The surface that this nanobody covers on 50S ribosomal protein L7ae combines a short strand, parts of nearby helices and several loop residues. It offers exposed backbone for hydrogen bonds, nonpolar patches for packing, and charges of both signs.

Target sequence: MNKILSILGLCMKAGLLSAGDASAENAIKSQNAKLVIVADDASANTKKKFYNSCEFYKVKIVYYGNKEELGKAVGKAERSVMAVCDDGFTKKLEGLLEA

Starting nanobody: QWQLVESGGGLVQAGGSLRLSCTASGFTFSRYRMGWYRQTAGNEREWVAFINRGGTTNYADSVKGRFTISRDNAKNTVYLQMNSLKPEDTAVYYCAAQSVLTPIYSRRGGYWGQGTPVTVSS

Structure prediction before any mutation:
């Protein structure tokens, strides 16, 4: 498992990751989300929804991985979207995603 | 000074096959999502297929089962194998490289090739 997926798993264990469409949307709207990750193979509608929501609430969004590996990394079934709700985990993930 | 160079386009009969190639230089190819897009006269470019840095692929419904995208990071090259070609596949095909910051289906951002024309005759 690569470093990005491993960190997402740790974030989930720490209770600082909102995994799933509804959970991520609530984290964005409540200003808890610091970084939103959308699977590259998420539907066009899902991508549009979260692009628009993150633009409105001023939350950073990235497109990474696939639904299967994102879900597996956090001990769940397929996940199209997740929100990282911690500044420390966000900074570490941004470094790996953009490096 | 980045570069994306497409090749492999041409004229082919309906039912035939073509293999498009796109060779990259001037950036770290393995870190980019690679995609193929196509454009017909008077229309916006439409997304055809992508392959992300981890090898995940997806296809537009109109090409599913007929087209296959692949990449060879050692050669900085992405491929589009086009089988069972139809006249409606006639277009200029563009290669694109996009970072994690660019949504799939976006026609903005990233690096773009100059295009290679494909004509499928009846």
């Amino acid at each position: 498992m690569n470093k990005i997926l491993s960190i997402l798993g740790l974030c989930m264990k720490a209770g600082l990751l909102s995994a799933g469409d509804a959970s991520a949307e609530n984290a964005i709207k409540s200003q808890n989300a610091k970084l939103v990750i959308v699977a590259d193979d998420a539907s066009a509608n899902t991508k549009k929804k979260f692009y628009n929501s993150c633009e409105f609430y001023k939350v950073k969004i990235v497109y990474y991985g696939n639904k299967e590996e994102l879900g597996k990394a956090v001990g769940k079934a397929e996940r199209s979207v997740m929100a990282v709700c911690d500044d420390g985990f966000t900074k570490k993930l941004e470094g790996l995603l953009e490096a | 000074q980045w570069q994306l160079v497409e090749s492999g386009g041409g004229l082919v009969q309906a039912g035939g096959s073509l293999r498009l190639s796109c060779t990259a230089s001037g950036f770290t190819f393995s870190r980019y999502r690679m995609g193929w897009y196509r454009q017909t006269a008077g229309n916006e470019r439409e997304w055809v297929a992508f392959i992300n840095r981890g090898g995940t692929t997806n296809y537009a419904d109109s090409v599913k089962g007929r087209f296959t995208i692949s990449r060879d990071n050692a050669k900085n090259t992405v491929y589009l194998q086009m089988n069972s070609l139809k006249p409606e596949d006639t277009a200029v095909y563009y290669c694109a490289a996009q970072s994690v910051l660019t949504p799939i289906y976006s026609r903005r951002g990233g690096y773009w090739g100059q295009g290679t024309p494909v004509t499928v005759s009846s």

All structures and binding outcomes here are computed predictions, not laboratory measurements. Numbering runs sequentially along each chain rather than by an antibody scheme.

At the start, binder R33, F50 and N52 gather around target D40, while binder V100 in CDR3 pairs backbone to backbone with target Y63. Each candidate carries one or two binder mutations and is compared with the incumbent, the best design so far.

Q: Should I expect R53→S in CDR2 to boost binding?

A: No, expect a decline. R53 only grazes target L96 and L97, which hardly explains why the serine variant has no reliably predicted pose.

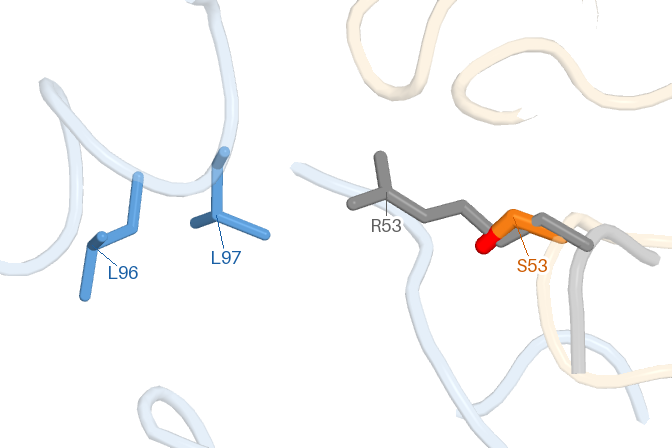
R53→S beside target L96 and L97, with the old side chain gray, the new one orange and target residues blue. Each close-up shows one of several predicted models, with close polar atoms joined by dashes; only those that persist from model to model count as bonds in the text.

Q: What's the likely effect of N52→R in CDR2 with P103→Y in CDR3?

A: Likely a large loss in binding. N52 hydrogen-bonds to target D40 and the backbone of G65, and P103 rests against target Y63. With both enlarged, the binder's placement becomes uncertain, and neither mutation can be blamed alone.

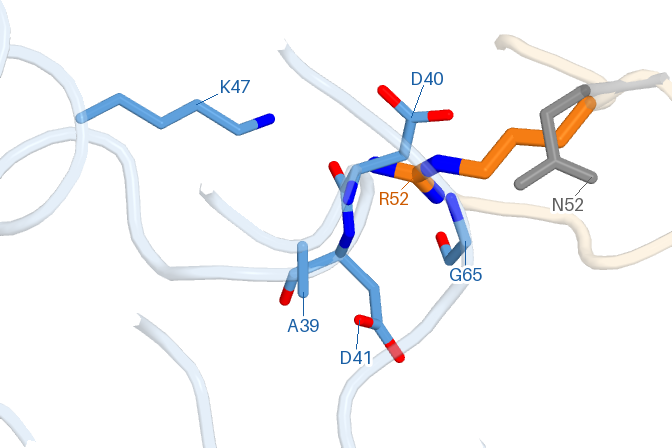
N52→R laid onto the incumbent's pose, near target D40, D41 and G65.

Q: How does the L101→Y variant, altered in CDR3, fare against the incumbent?

A: It is predicted to fare better. Leucine only skims the target, whereas tyrosine packs against target K60, V62 and E98 and hydrogen-bonds to E98. A broad ring with a polar tip seems to suit this partly charged patch. This candidate becomes the incumbent.

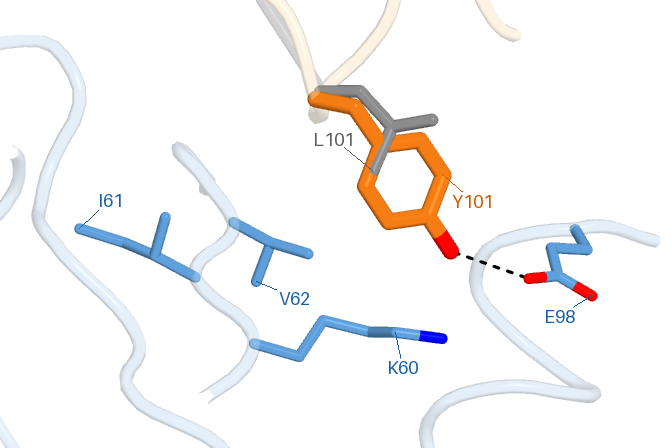
L101→Y with target K60, I61, V62 and E98.

Q: Does Y105→F in CDR3 improve recognition of the target?

A: Yes, predicted recognition improves greatly. In the incumbent, Y105 merely brushes target K47, while phenylalanine settles against K47, K48 and Y51 on the target's helix. Shedding the hydroxyl may let the ring lie among the lysines' hydrocarbon stems without burying a polar group. F105 is carried forward.

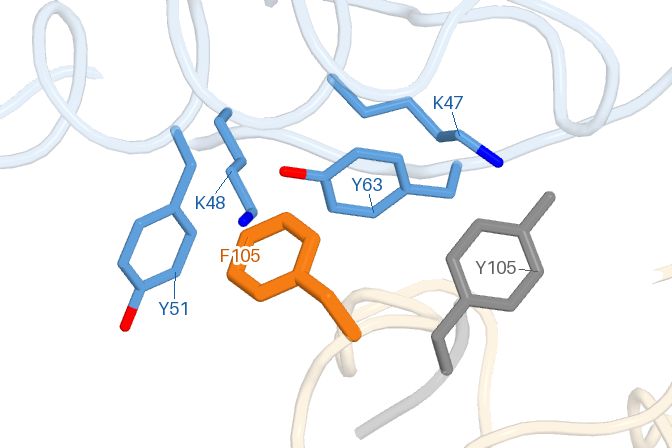
Y105→F with target K47, K48, Y51 and Y63.

Q: After P103→M, does the binder attach better than before?

A: No, it is expected to attach far less well. Proline now lies against target Y51 and Y63, and methionine yields no dependable pose. Proline's ring restricts the backbone, so it may hold CDR3 in a shape that fits.

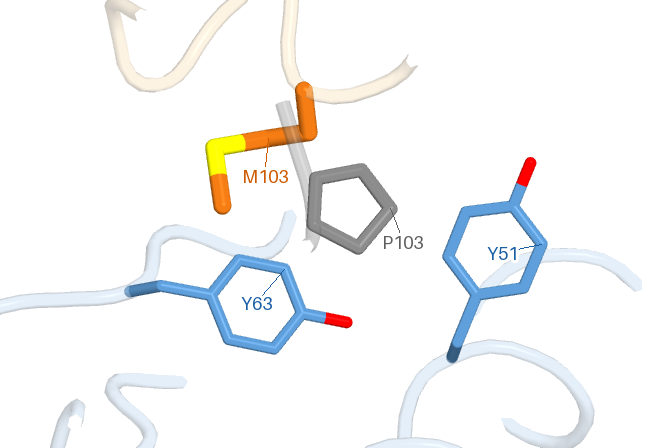
P103→M laid onto the incumbent's pose, beside target Y51 and Y63.

Q: Should I expect V100→I to boost binding?

A: No, expect a steep decline. Isoleucine keeps valine's packing against target V62 and L97 and its backbone bond to Y63. Elsewhere, however, binder R33, R53 and I104 lose contacts with target Y63, Y64 and D40, respectively. The extra carbon may nudge the binder out of position.

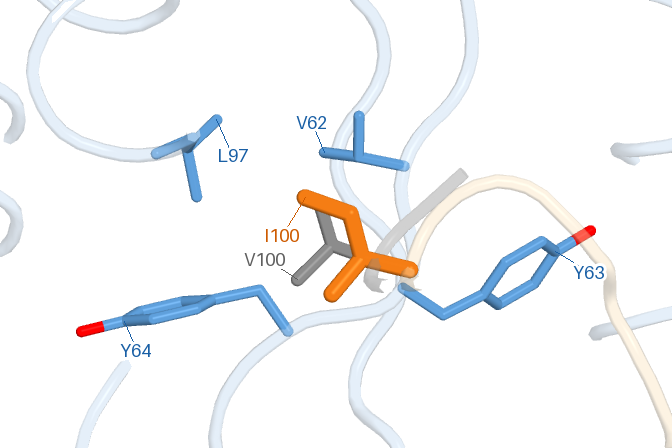
V100→I with target V62, Y63, Y64 and L97.

Q: What's the likely effect of T56→P in CDR2 with F105→Y?

A: Likely a large loss in binding, with no trustworthy pose. Proline lacks the hydrogen-bond donors of T56, which bonds to target N66. Restoring tyrosine undoes an earlier gain, but the two effects cannot be separated here.

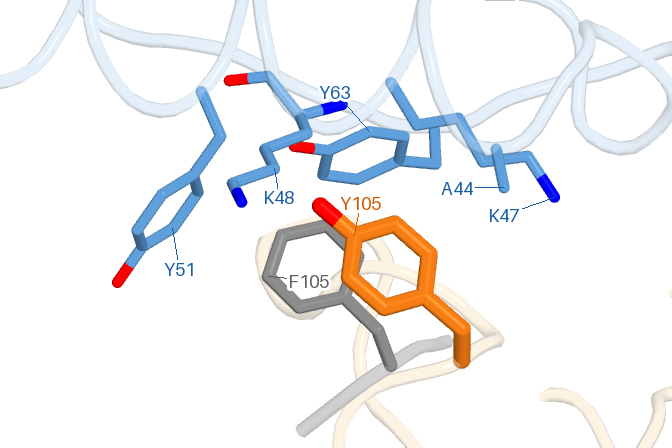
F105→Y near target K47, K48 and Y51.

Q: How does the Y101→F variant fare compared with the incumbent?

A: It is predicted to fare much worse. The ring still meets target K60, V62 and E98, but the hydrogen bond to E98 disappears, as does binder R31's packing against that glutamate. This suggests that the hydroxyl is central to Y101's value.

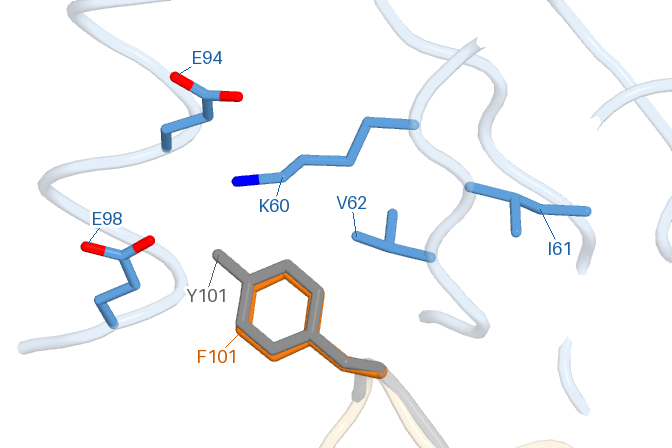
Y101→F near target K60, V62 and E98.

Q: Does R33→I in CDR1 confer improved recognition?

A: No, predicted recognition worsens sharply. Arginine forms a salt bridge with target D40 and a hydrogen bond to the backbone of target Y63. A short, nonpolar side chain can supply neither, which plausibly explains the uncertain pose.

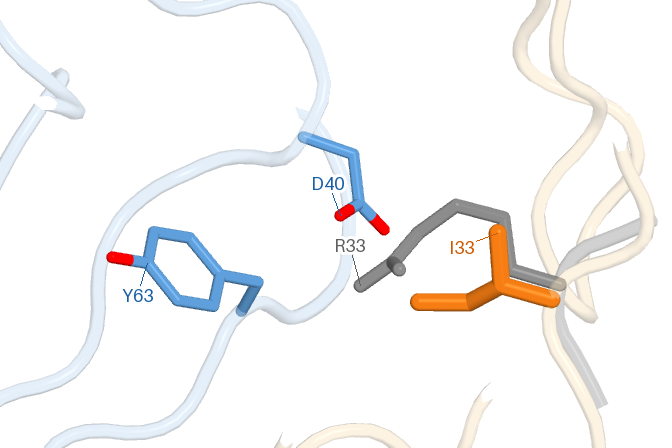
R33→I with target D40 and Y63.

Q: Does the binder attach better after P103→A?

A: No, it is expected to attach far less well. Proline's fit against target Y51 and Y63 gives way to an unsettled pose. Since alanine is small, excess bulk is unlikely to be the whole problem at this position.

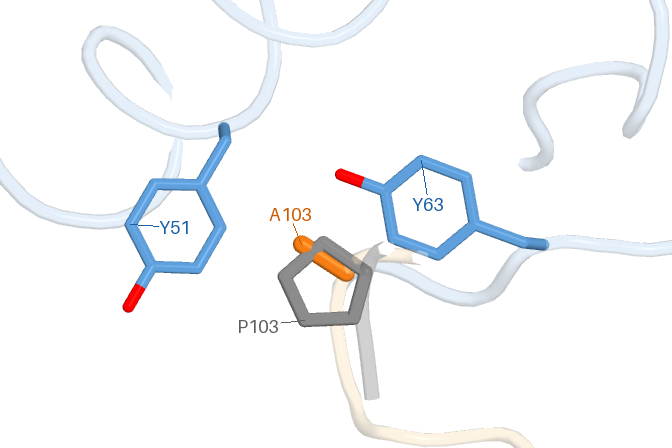
P103→A with target Y51 and Y63.

Q: Should I expect P103→W to boost binding?

A: No, expect a large decline. Tryptophan could in principle stack with the target tyrosines that proline touches, but no convincing pose emerges. Aromatic surface apparently cannot replace proline's shape.

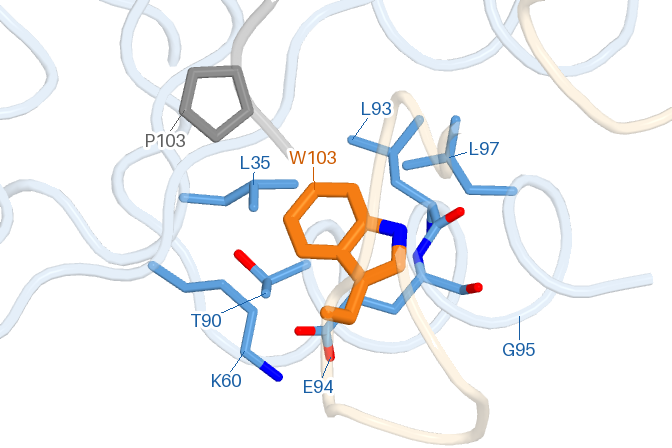
P103→W laid onto the incumbent's pose, with target residues including L35, K60, L93 and L97.

Q: What's the likely effect of R53→T with V100→A?

A: Likely a large loss in binding. In this incumbent, R53 leans on target Y64 and bonds to the backbone of L97, while threonine makes no lasting contact. Alanine retains the backbone bond to target Y63 but gives up packing against V62 and L97. Binder R31, R33 and I104 also lose contacts, and either mutation could be responsible.

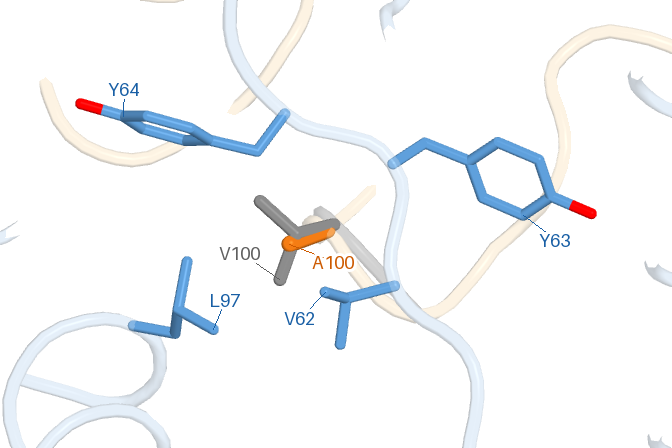
V100→A with target V62, Y63, Y64 and L97.

Q: How does the P103→F variant fare against the incumbent?

A: It is predicted to fare much worse. Where proline nestles against target Y51 and Y63, phenylalanine leaves the binder without a clear placement. Small, flexible and aromatic replacements all do poorly, which points again to proline's geometry.

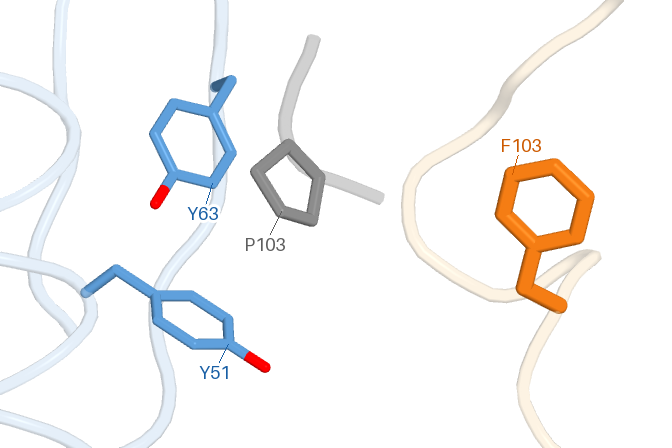
P103→F laid onto the incumbent's pose, beside target Y51 and Y63.

Q: Do T56→H and F105→W together improve recognition?

A: No, predicted recognition worsens greatly. Larger rings replace the threonine at target N66 and the phenylalanine at target K47, K48 and Y51, and the pose becomes unreliable. Crowding at either site is a possible cause.

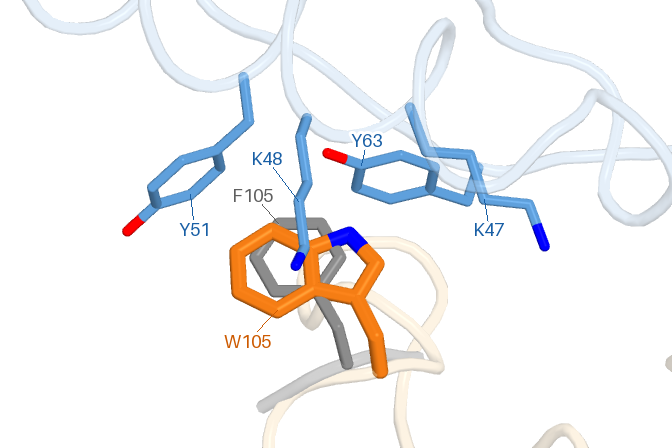
F105→W with target K47, K48, Y51 and Y63.

Q: After Q98→L in CDR3, does the binder attach better than before?

A: Yes, it is expected to attach better. Neither residue touches the target consistently, and binder R31, R33 and R53 lose contacts with target E98, Y63 and Y64, respectively. The contacts therefore do not explain the gain. L98 joins the incumbent.

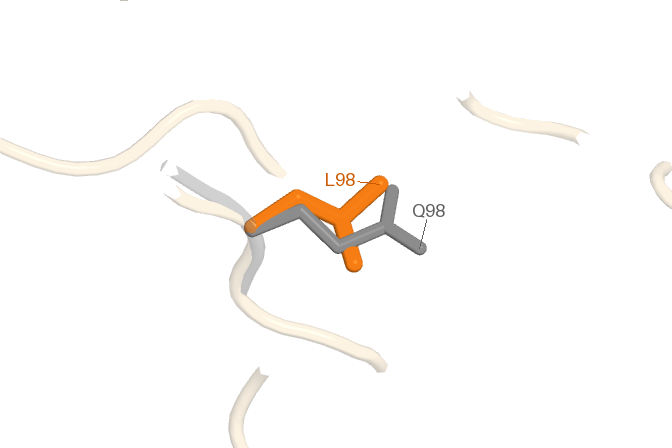
Q98→L, with no target residue close enough to draw.

Q: Should I expect F50→H in CDR2 to boost binding?

A: No, expect no real change. Phenylalanine packs against target D40, while histidine only grazes D40 and K47. A smaller, more polar ring seems tolerable, but the incumbent keeps F50.

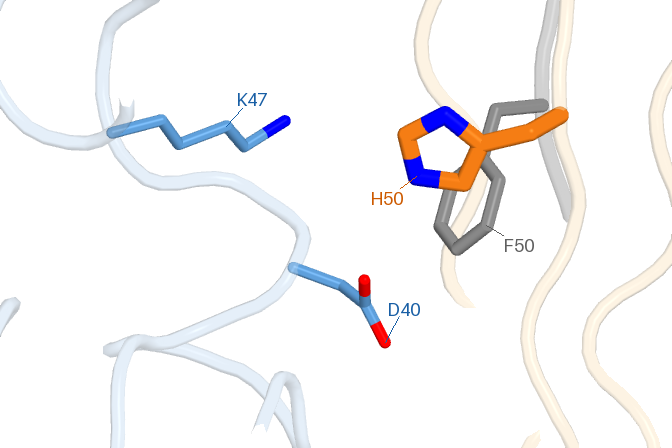
F50→H with target D40 and K47.

Q: What's the likely effect of F50→Y?

A: Likely a loss in binding. Both rings rest against target D40, so the contacts offer no explanation. Perhaps the added hydroxyl makes the side chain too long for the space.

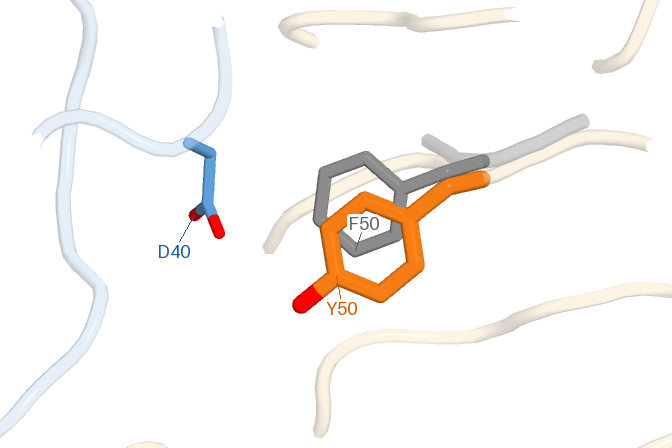
F50→Y with target D40.

Q: How does the I104→D variant, altered in CDR3, fare against the incumbent?

A: It is predicted to fare about equally. A glancing contact with target K47 becomes a salt bridge, but the cost of drawing both charges away from water may cancel the benefit. I104 stays.

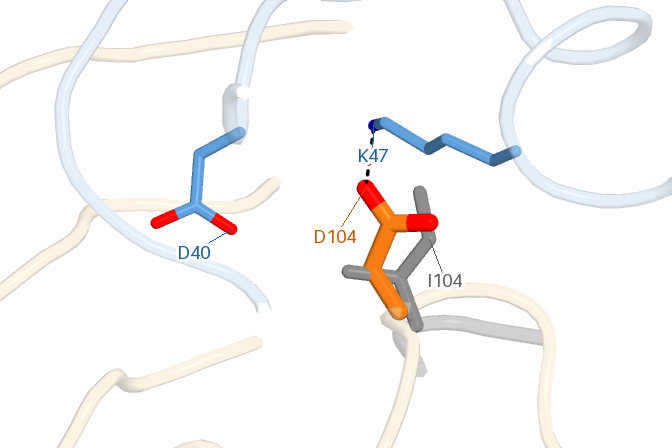
I104→D with target D40 and K47.

Q: Do S106→D and R107→P in CDR3 confer improved recognition?

A: Yes, predicted recognition improves. Neither original residue holds a steady contact; afterward, D106 just brushes target Y51 and P107 still makes none. A stiffer loop or less positive charge near the target's lysines might help, though neither mutation can be credited alone. Both are kept.

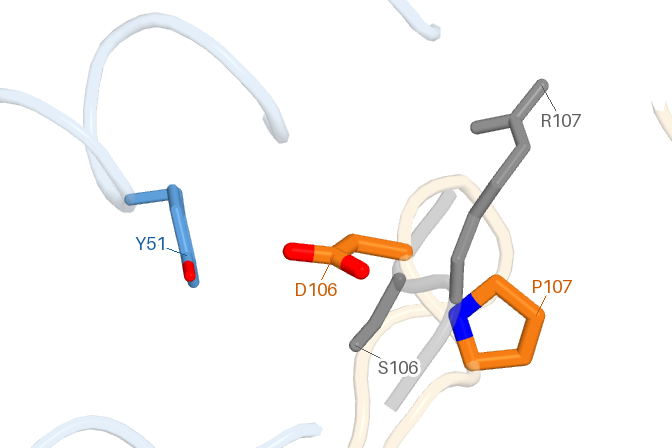
S106→D and R107→P with target Y51.

That candidate is the best overall. It combines Q98→L, L101→Y, Y105→F, S106→D and R107→P, has a confidently modelled interface, and is predicted to bind far better than the start.

Final nanobody: QWQLVESGGGLVQAGGSLRLSCTASGFTFSRYRMGWYRQTAGNEREWVAFINRGGTTNYADSVKGRFTISRDNAKNTVYLQMNSLKPEDTAVYYCAALSVYTPIFDPRGGYWGQGTPVTVSS

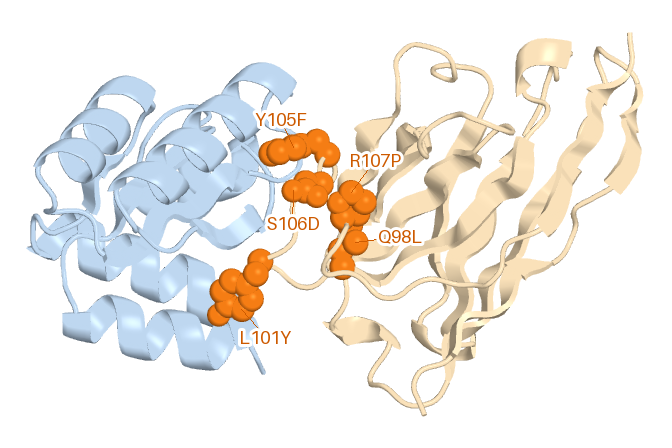
The final complex, with the target pale blue, the binder pale orange and side chains that differ from the start as orange spheres.

For this target, the predictions favor polar partners for its loops: binder R33 and N52 at target D40, and binder T56 at target N66, although N52 and T56 are only changed alongside other mutations. They also favor arginine at binder position 53, which reaches the target's backbone at L97 and A99, and phenylalanine or histidine over tyrosine at position 50.

In CDR3, they favor a compact V100 against the target's strand, a rigid P103 against target Y51 and Y63, a hydroxyl-bearing Y101 for target E98, and a plain F105 ring on the target's helix. Binder L98 and the D106 and P107 pair are preferred despite little direct contact, while a salt bridge from position 104 brings no evident gain. The changes to avoid are replacing P103, enlarging V100, making R33 nonpolar, removing the hydroxyl at position 101 and adding one at position 105.